# A nanobody against a DUF1033 family protein

A tryptophan set in a helix is the landmark of this site on the target, a DUF1033 family protein from the Terrabacteria group. Nearby loops supply a phenylalanine, a tyrosine and several acidic side chains. The binder is a nanobody of 123 residues, numbered sequentially rather than by an antibody scheme.

Target sequence: MWTVTKIRADYEGWWLFSDWPENIVEKYQYQDFDDMFKHYQQLINQCKVQFDNYVTGKYNIYAFYNNCDMNYCEDCEEDLQIFYSFIVLQNNEVYYKLPIID

Starting nanobody: QVQLQESGGGLVQPGGSLRLSCAASGFIKDKDILGWVRQAPGEGREWVSAILVRDDAGNYADSVKGRFTIARDNVKNTLYLLMDSLKSDDTAVYYCARTLSRSPSSVSRYYYWGQGTQVTVSS

Backbone model:
Amino acid sequence: MWTVTKIRADYEGWWLFSDWPENIVEKYQYQDFDDMFKHYQQLINQCKVQFDNYVTGKYNIYAFYNNCDMNYCEDCEEDLQIFYSFIVLQNNEVYYKLPIID
Amino acid sequence: QVQLQESGGGLVQPGGSLRLSCAASGFIKDKDILGWVRQAPGEGREWVSAILVRDDAGNYADSVKGRFTIARDNVKNTLYLLMDSLKSDDTAVYYCARTLSRSPSSVSRYYYWGQGTQVTVSS
Repeated sequence: MWTVTKIRADYEGWWLFSDWPENIVEKYQYQDFDDMFKHYQQLINQCKVQFDNYVTGKYNIYAFYNNCDMNYCEDCEEDLQIFYSFIVLQNNEVYYKLPIID
Repeated sequence: QVQLQESGGGLVQPGGSLRLSCAASGFIKDKDILGWVRQAPGEGREWVSAILVRDDAGNYADSVKGRFTIARDNVKNTLYLLMDSLKSDDTAVYYCARTLSRSPSSVSRYYYWGQGTQVTVSS
């Protein structure tokens, strides 16, 4: 079973701190890898057009963001950038072997 | 207020190992991120590693991944950096610090710093 999770957080999704599932805003499930990966590619390519910016980081995970989409952090006393990331699960375990999407 | 004190630095040969310690006093919350940042002579500060206090595993800069391990002892309220396979490039003052954000590689967002402990890797 494959799952693509969409994450909304005030940090890039590739850090994968233990509380990362609290930031899931959407889930998509698939029986096989090929169907999952085809939709994942479509989501990444759509977000490259939809968002102002993106960066890639650990495990080739993308973090998409819009310049004025901020969240105030009282502890930091500053606004933090909101990022949208996609984390893929294989049998409920994080899948680390995603390629860069051209 | 959190107070941080590093120890365990020293002179070591290439390929050697060291364990750095950071004694923390004051409140450390489960949501806090503690990290190690280093500064080599004449260079800027470089993020090394960080851990969310309630996690068992941390995150690492690419330059140290596979060689360094961050760990924590809840009973002693102590953060560790276990350094193996040390290289001359690892020579620096190592700081224990607390970040207020979940983007731990952003050195400018570290708040509450220790005094630092010197690590020198020289043959």

At the outset, target W15 meets the binder's framework residue W47, CDR2 residue N59, and CDR3 residues P104 and S105, while target F17 touches all three CDRs. Each candidate is built on the template, the best design so far, and compared with it. All structures and effects described here are computational predictions, not measurements.

## CDR2 and CDR3 around target W15 and F17

The first candidate combines N59L and L100I. According to the structural model, the pair greatly decreases binding. In the template, binder N59 rests on target W15 and hydrogen-bonds to K58, while binder L100 lies against target D75 and C76. Leucine cannot form that hydrogen bond, and isoleucine branches closer to the backbone. Either could matter, but the candidate cannot be placed reliably on the target, and the template stands.

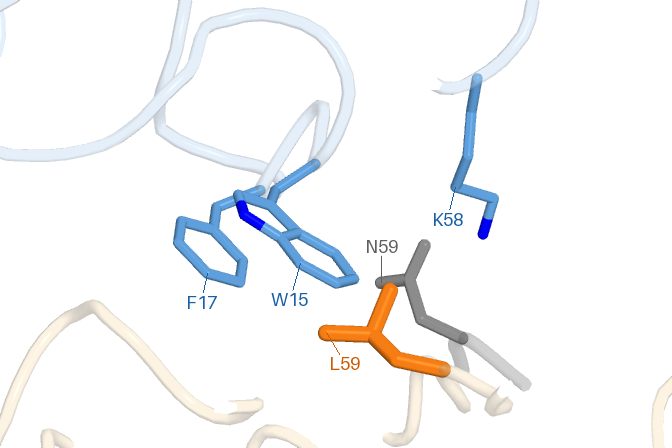
N59L beside target W15, F17 and K58, with the old side chain gray, the new one orange and target residues blue. In every panel, a dashed line is a polar contact in that particular model; the text follows the consensus of the predictions, so the two can differ.

L52W, in CDR2, makes predicted binding stronger. Leucine touches only target F17, whereas tryptophan keeps that contact and extends to D19, against which binder R54 stops packing. The broad indole probably covers more of this target loop than leucine can. This candidate becomes the template.

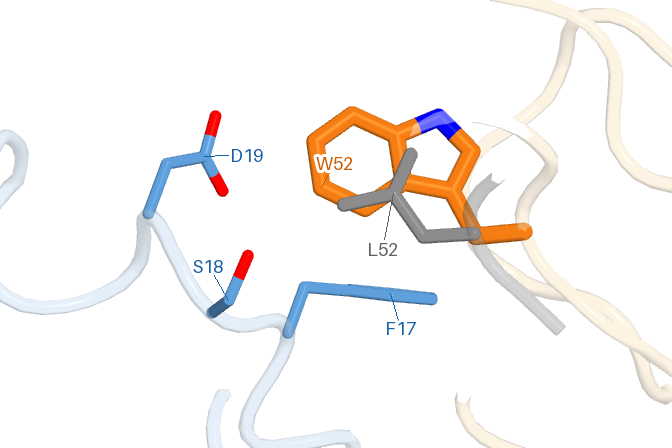
L52W beside target F17, S18 and D19.

If we introduce N59S and P104I, we can expect much tighter binding. Binder S59 stays on target W15 but gives up the hydrogen bond to K58, which now engages the binder's Y60 backbone and D62 carboxylate. I104 lies against target W15 and F17, as proline does, and binder S103 gains contact with target Y11. Isoleucine may fit the aromatic pair more fully, although the mutations cannot be credited separately. Both are carried forward.

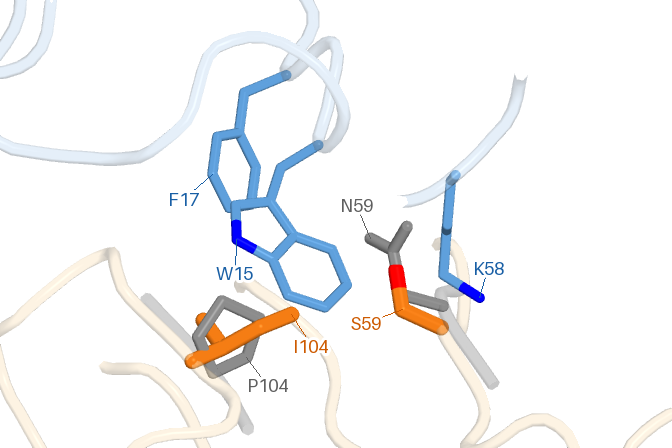
P104I and N59S beside target W15, F17 and K58.

## The aromatic patch and its acidic neighbors

In the model, R102F appears highly detrimental to binding. Binder R102, in CDR3, lies along target Y11 and F17 and forms a salt bridge with D19. Phenylalanine might seem suited to those rings, yet no dependable complex emerges. The position probably needs arginine's combination of reach, packing surface and charge, and R102 stays.

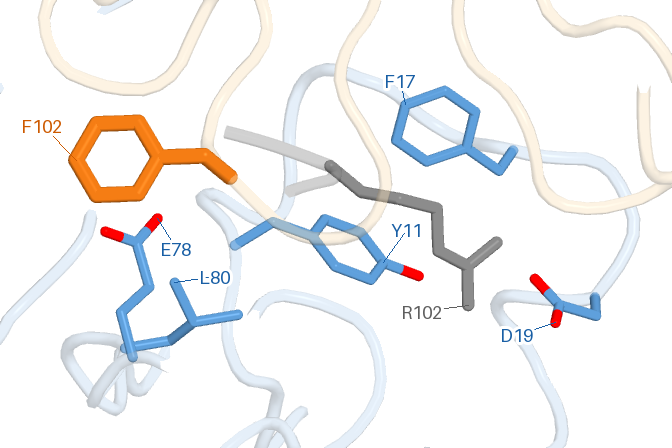
R102F overlaid on the template's pose, with target Y11, F17, D19, E78 and L80.

With W52Y and R102L in place, the target is predicted to be engaged far worse than by the template. Tyrosine offers a smaller ring where W52 spans target F17 and D19, and leucine cannot reproduce the salt bridge from R102 to D19. The binding geometry is unresolved. Losing arginine may be enough to explain this, so the effect of tyrosine remains unknown. Neither mutation is kept.

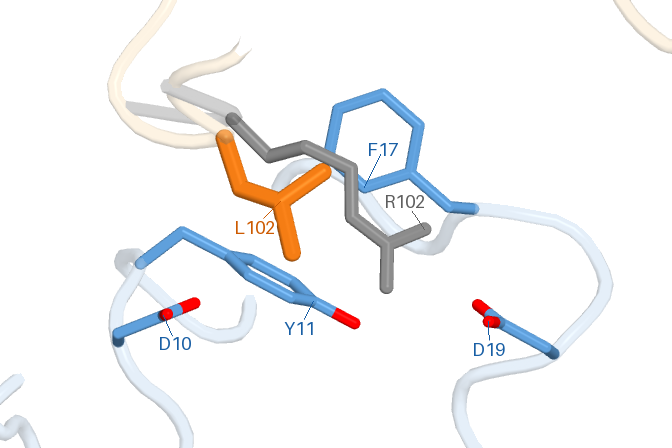
R102L overlaid on the template's pose, with target D10, Y11, F17 and D19.

The next candidate carries L100R and S103R, which the model says decrease binding. Binder R103 keeps target Y11, reaches F83 and turns serine's hydrogen bond with E12 into a salt bridge. Binder R100 retains target D75 but loses C76, while K31 in CDR1 gains packing against D75. The new contacts look attractive and do not readily explain the decline; ordering and desolvating long, charged side chains may cost more than it returns. The template is unchanged.

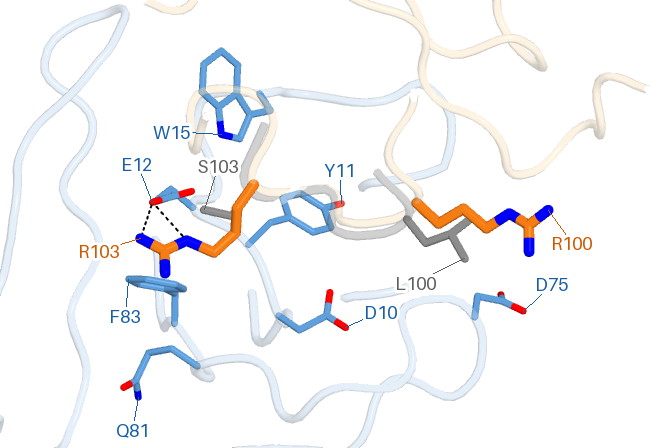
S103R and L100R among target residues including Y11, E12, D75 and F83.

S105I makes computed binding much weaker. The small binder serine sits directly against target W15, and with isoleucine there the model finds no convincing arrangement. A bulky, branched side chain probably lacks room beside the indole, so serine remains.

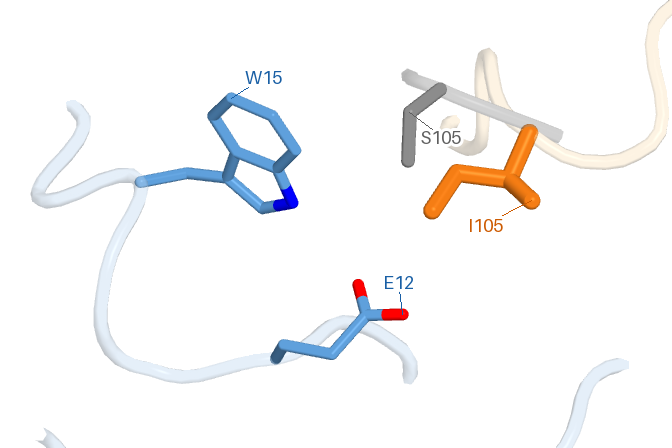
S105I overlaid on the template's pose, with target E12 and W15.

If we introduce I33L in CDR1, the prediction is far looser binding. Binder I33 only grazes target F17 in the template, so its contacts do not explain why the leucine variant has no reliable placement. Isoleucine may instead support the shape of the neighboring binder loops, and it is retained.

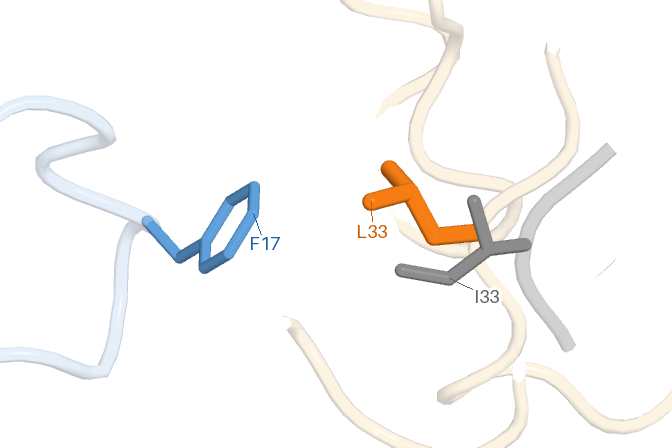
I33L beside target F17.

## From the D75–L80 edge across the site

R109K, in CDR3, appears inconsequential for modelled binding. Arginine forms a salt bridge with target E78 and leans on L80. Lysine does both and also packs against E78. A positive charge on a flexible stem seems sufficient beside this strand, but with no clear gain the template keeps R109.

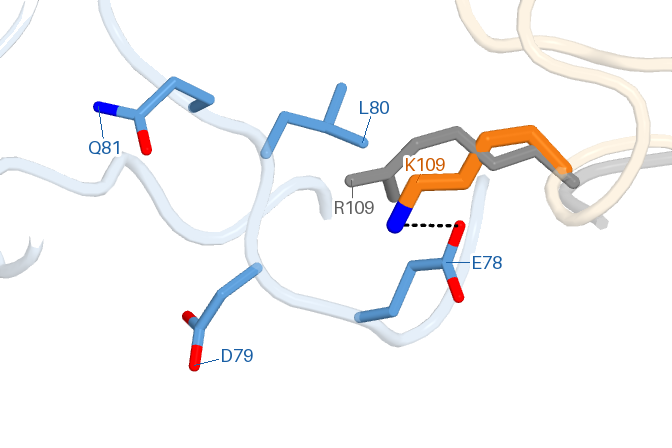
R109K beside target E78, D79, L80 and Q81.

With K31I and S105T in place, predicted engagement falls far below the template's. Binder I31 touches target D75 but forfeits lysine's salt bridge, while T105 still meets target W15. Elsewhere, binder Y60 and D62 release target K58, and S103 leaves target Y11. The missing charge, a shift caused by threonine's extra methyl group, or both could be responsible. The pair is set aside.

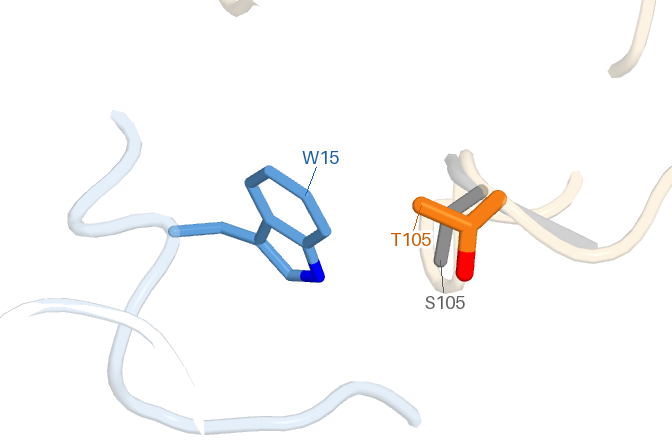
S105T beside target W15.

According to the structural model, L100V together with R102K decreases binding. The partners are unchanged: binder V100 touches target D75 and C76, and K102 lies on target Y11 and F17 while pairing with D19. Any explanation must therefore be subtler than a lost contact. Valine is shorter than leucine, and lysine lacks the flat guanidinium group that suits aromatic rings, so either may fit less closely. The template stands.

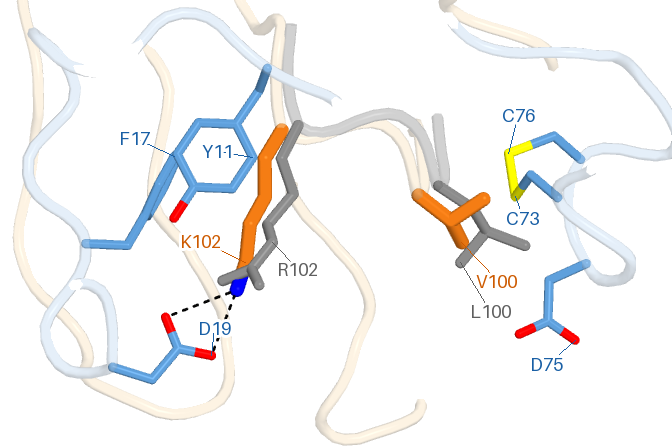
R102K and L100V with target Y11, F17, D19, C73, D75 and C76.

Combining R54K and S103Q makes predicted binding no different to speak of. Binder R54 is by now only marginally in touch with target D19, and K54 has no lasting partner. Q103 keeps target Y11 and exchanges the hydrogen bond to E12 for one to the D10 backbone. Binder Y111 settles against target C76 and E78, hydrogen-bonding to the latter, as L100 loses C76. Gains and losses may cancel, and neither mutation is adopted.

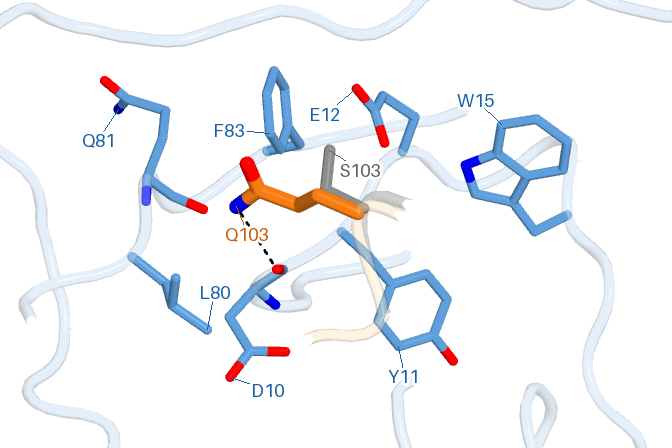
S103Q among target residues including D10, Y11 and E12.

If we introduce S101R, what the model shows is much looser binding. Binder S101 makes only glancing contact with target C76 and L80, and the arginine variant yields no trustworthy complex. Although the acidic surroundings might invite a positive charge, there is probably too little space at this point in CDR3. Serine stays.

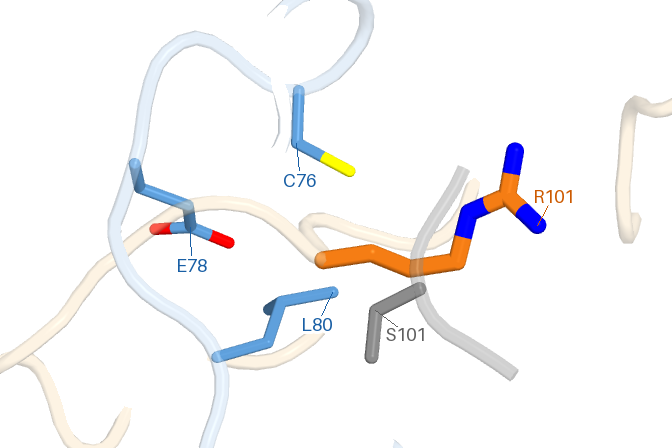
S101R overlaid on the template's pose, with target C76, E78 and L80.

## The CDR2 face and the rim

The pairing of W52L and I104L appears severely detrimental to predicted binding. In the template both binder residues touch target F17, with W52 also reaching D19 and I104 reaching W15. The candidate has no well-defined bound position. Since the starting design accommodates L52, suspicion falls on leucine's shape at 104 or on the combination. Neither mutation is kept.

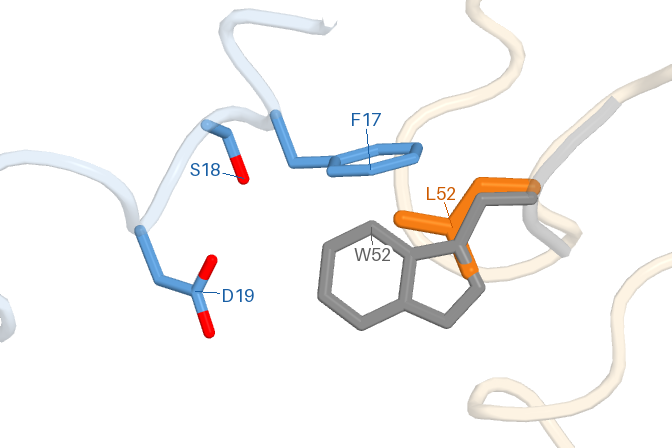
W52L overlaid on the template's pose, with target F17, S18 and D19.

With S59N and Y111K in place, the target is expected to be engaged better than by the template. Binder N59 keeps target W15 and recovers its hydrogen bond to K58, while Y60 and D62 lose their links to that lysine. Binder position 111 moves from brushing target C76 to brushing E78, and R109 gains packing against E78. Lysine may suit this acidic edge even without a salt bridge, but its share is not isolated. Both mutations enter the template.

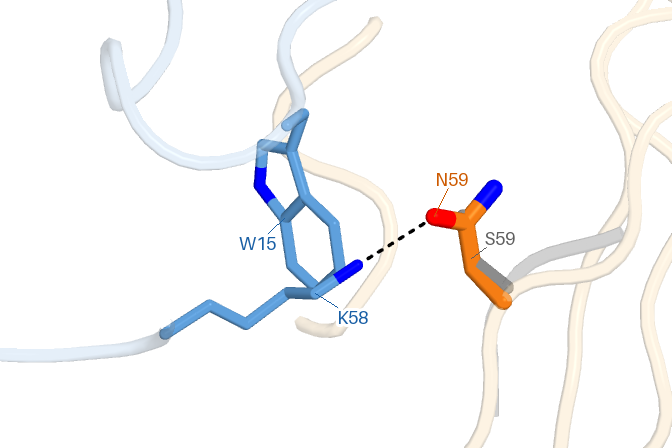
S59N beside target W15 and K58.

A candidate with K31F and D55Q binds less well, according to the model. Binder Q55 preserves aspartate's packing against target S18 and its hydrogen bonds to that residue's side chain and backbone. F31 loses lysine's salt bridge to target D75 and finds no stable replacement. That loss is the likelier cause, though the mutations are not tested apart. The template is retained.

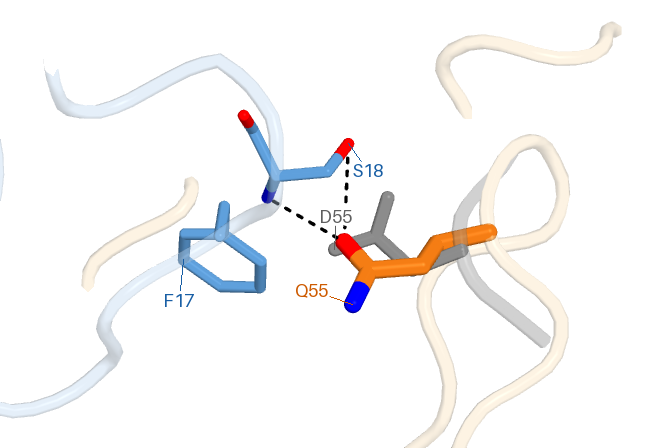
D55Q beside target F17 and S18.

## The assembled interface

The best design overall carries L52W, P104I and Y111K, with position 59 back at its starting asparagine. It is predicted to bind far better than the starting nanobody, and its interface is modelled with confidence.

Final nanobody: QVQLQESGGGLVQPGGSLRLSCAASGFIKDKDILGWVRQAPGEGREWVSAIWVRDDAGNYADSVKGRFTIARDNVKNTLYLLMDSLKSDDTAVYYCARTLSRSISSVSRYKYWGQGTQVTVSS

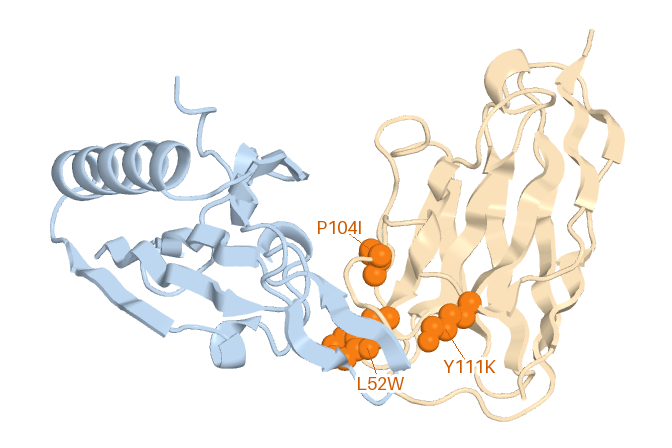
The whole final complex, with the target pale blue, the binder pale orange and side chains that differ from the start as orange spheres.

The predictions favor a closely fitted hydrophobic cover over target W15 and F17. Binder W47, W52 and I104 provide it, with tryptophan at 52 supported by a single mutation and isoleucine at 104 only by paired ones. R102 joins this aromatic patch to target D19, and every candidate that replaces it fares worse, even the one carrying lysine.

Around that center, the favored designs offer polar partners: binder K31 for target D75, arginine or lysine at 109 for E78, D55 for S18, and a neutral hydrogen-bonding residue at 103 beside Y11. Target K58 can be met by binder N59 or, with serine there, by Y60 and D62. The best design also has leucine at 100 and lysine at 111, though neither position is varied alone.

The predictions argue against bulky replacements for binder S101 and S105, and against adding arginine simply because the target is acidic. They also favor leaving I33 intact: even at a position with little target contact, exchanging one isomer for another can upset the modelled complex.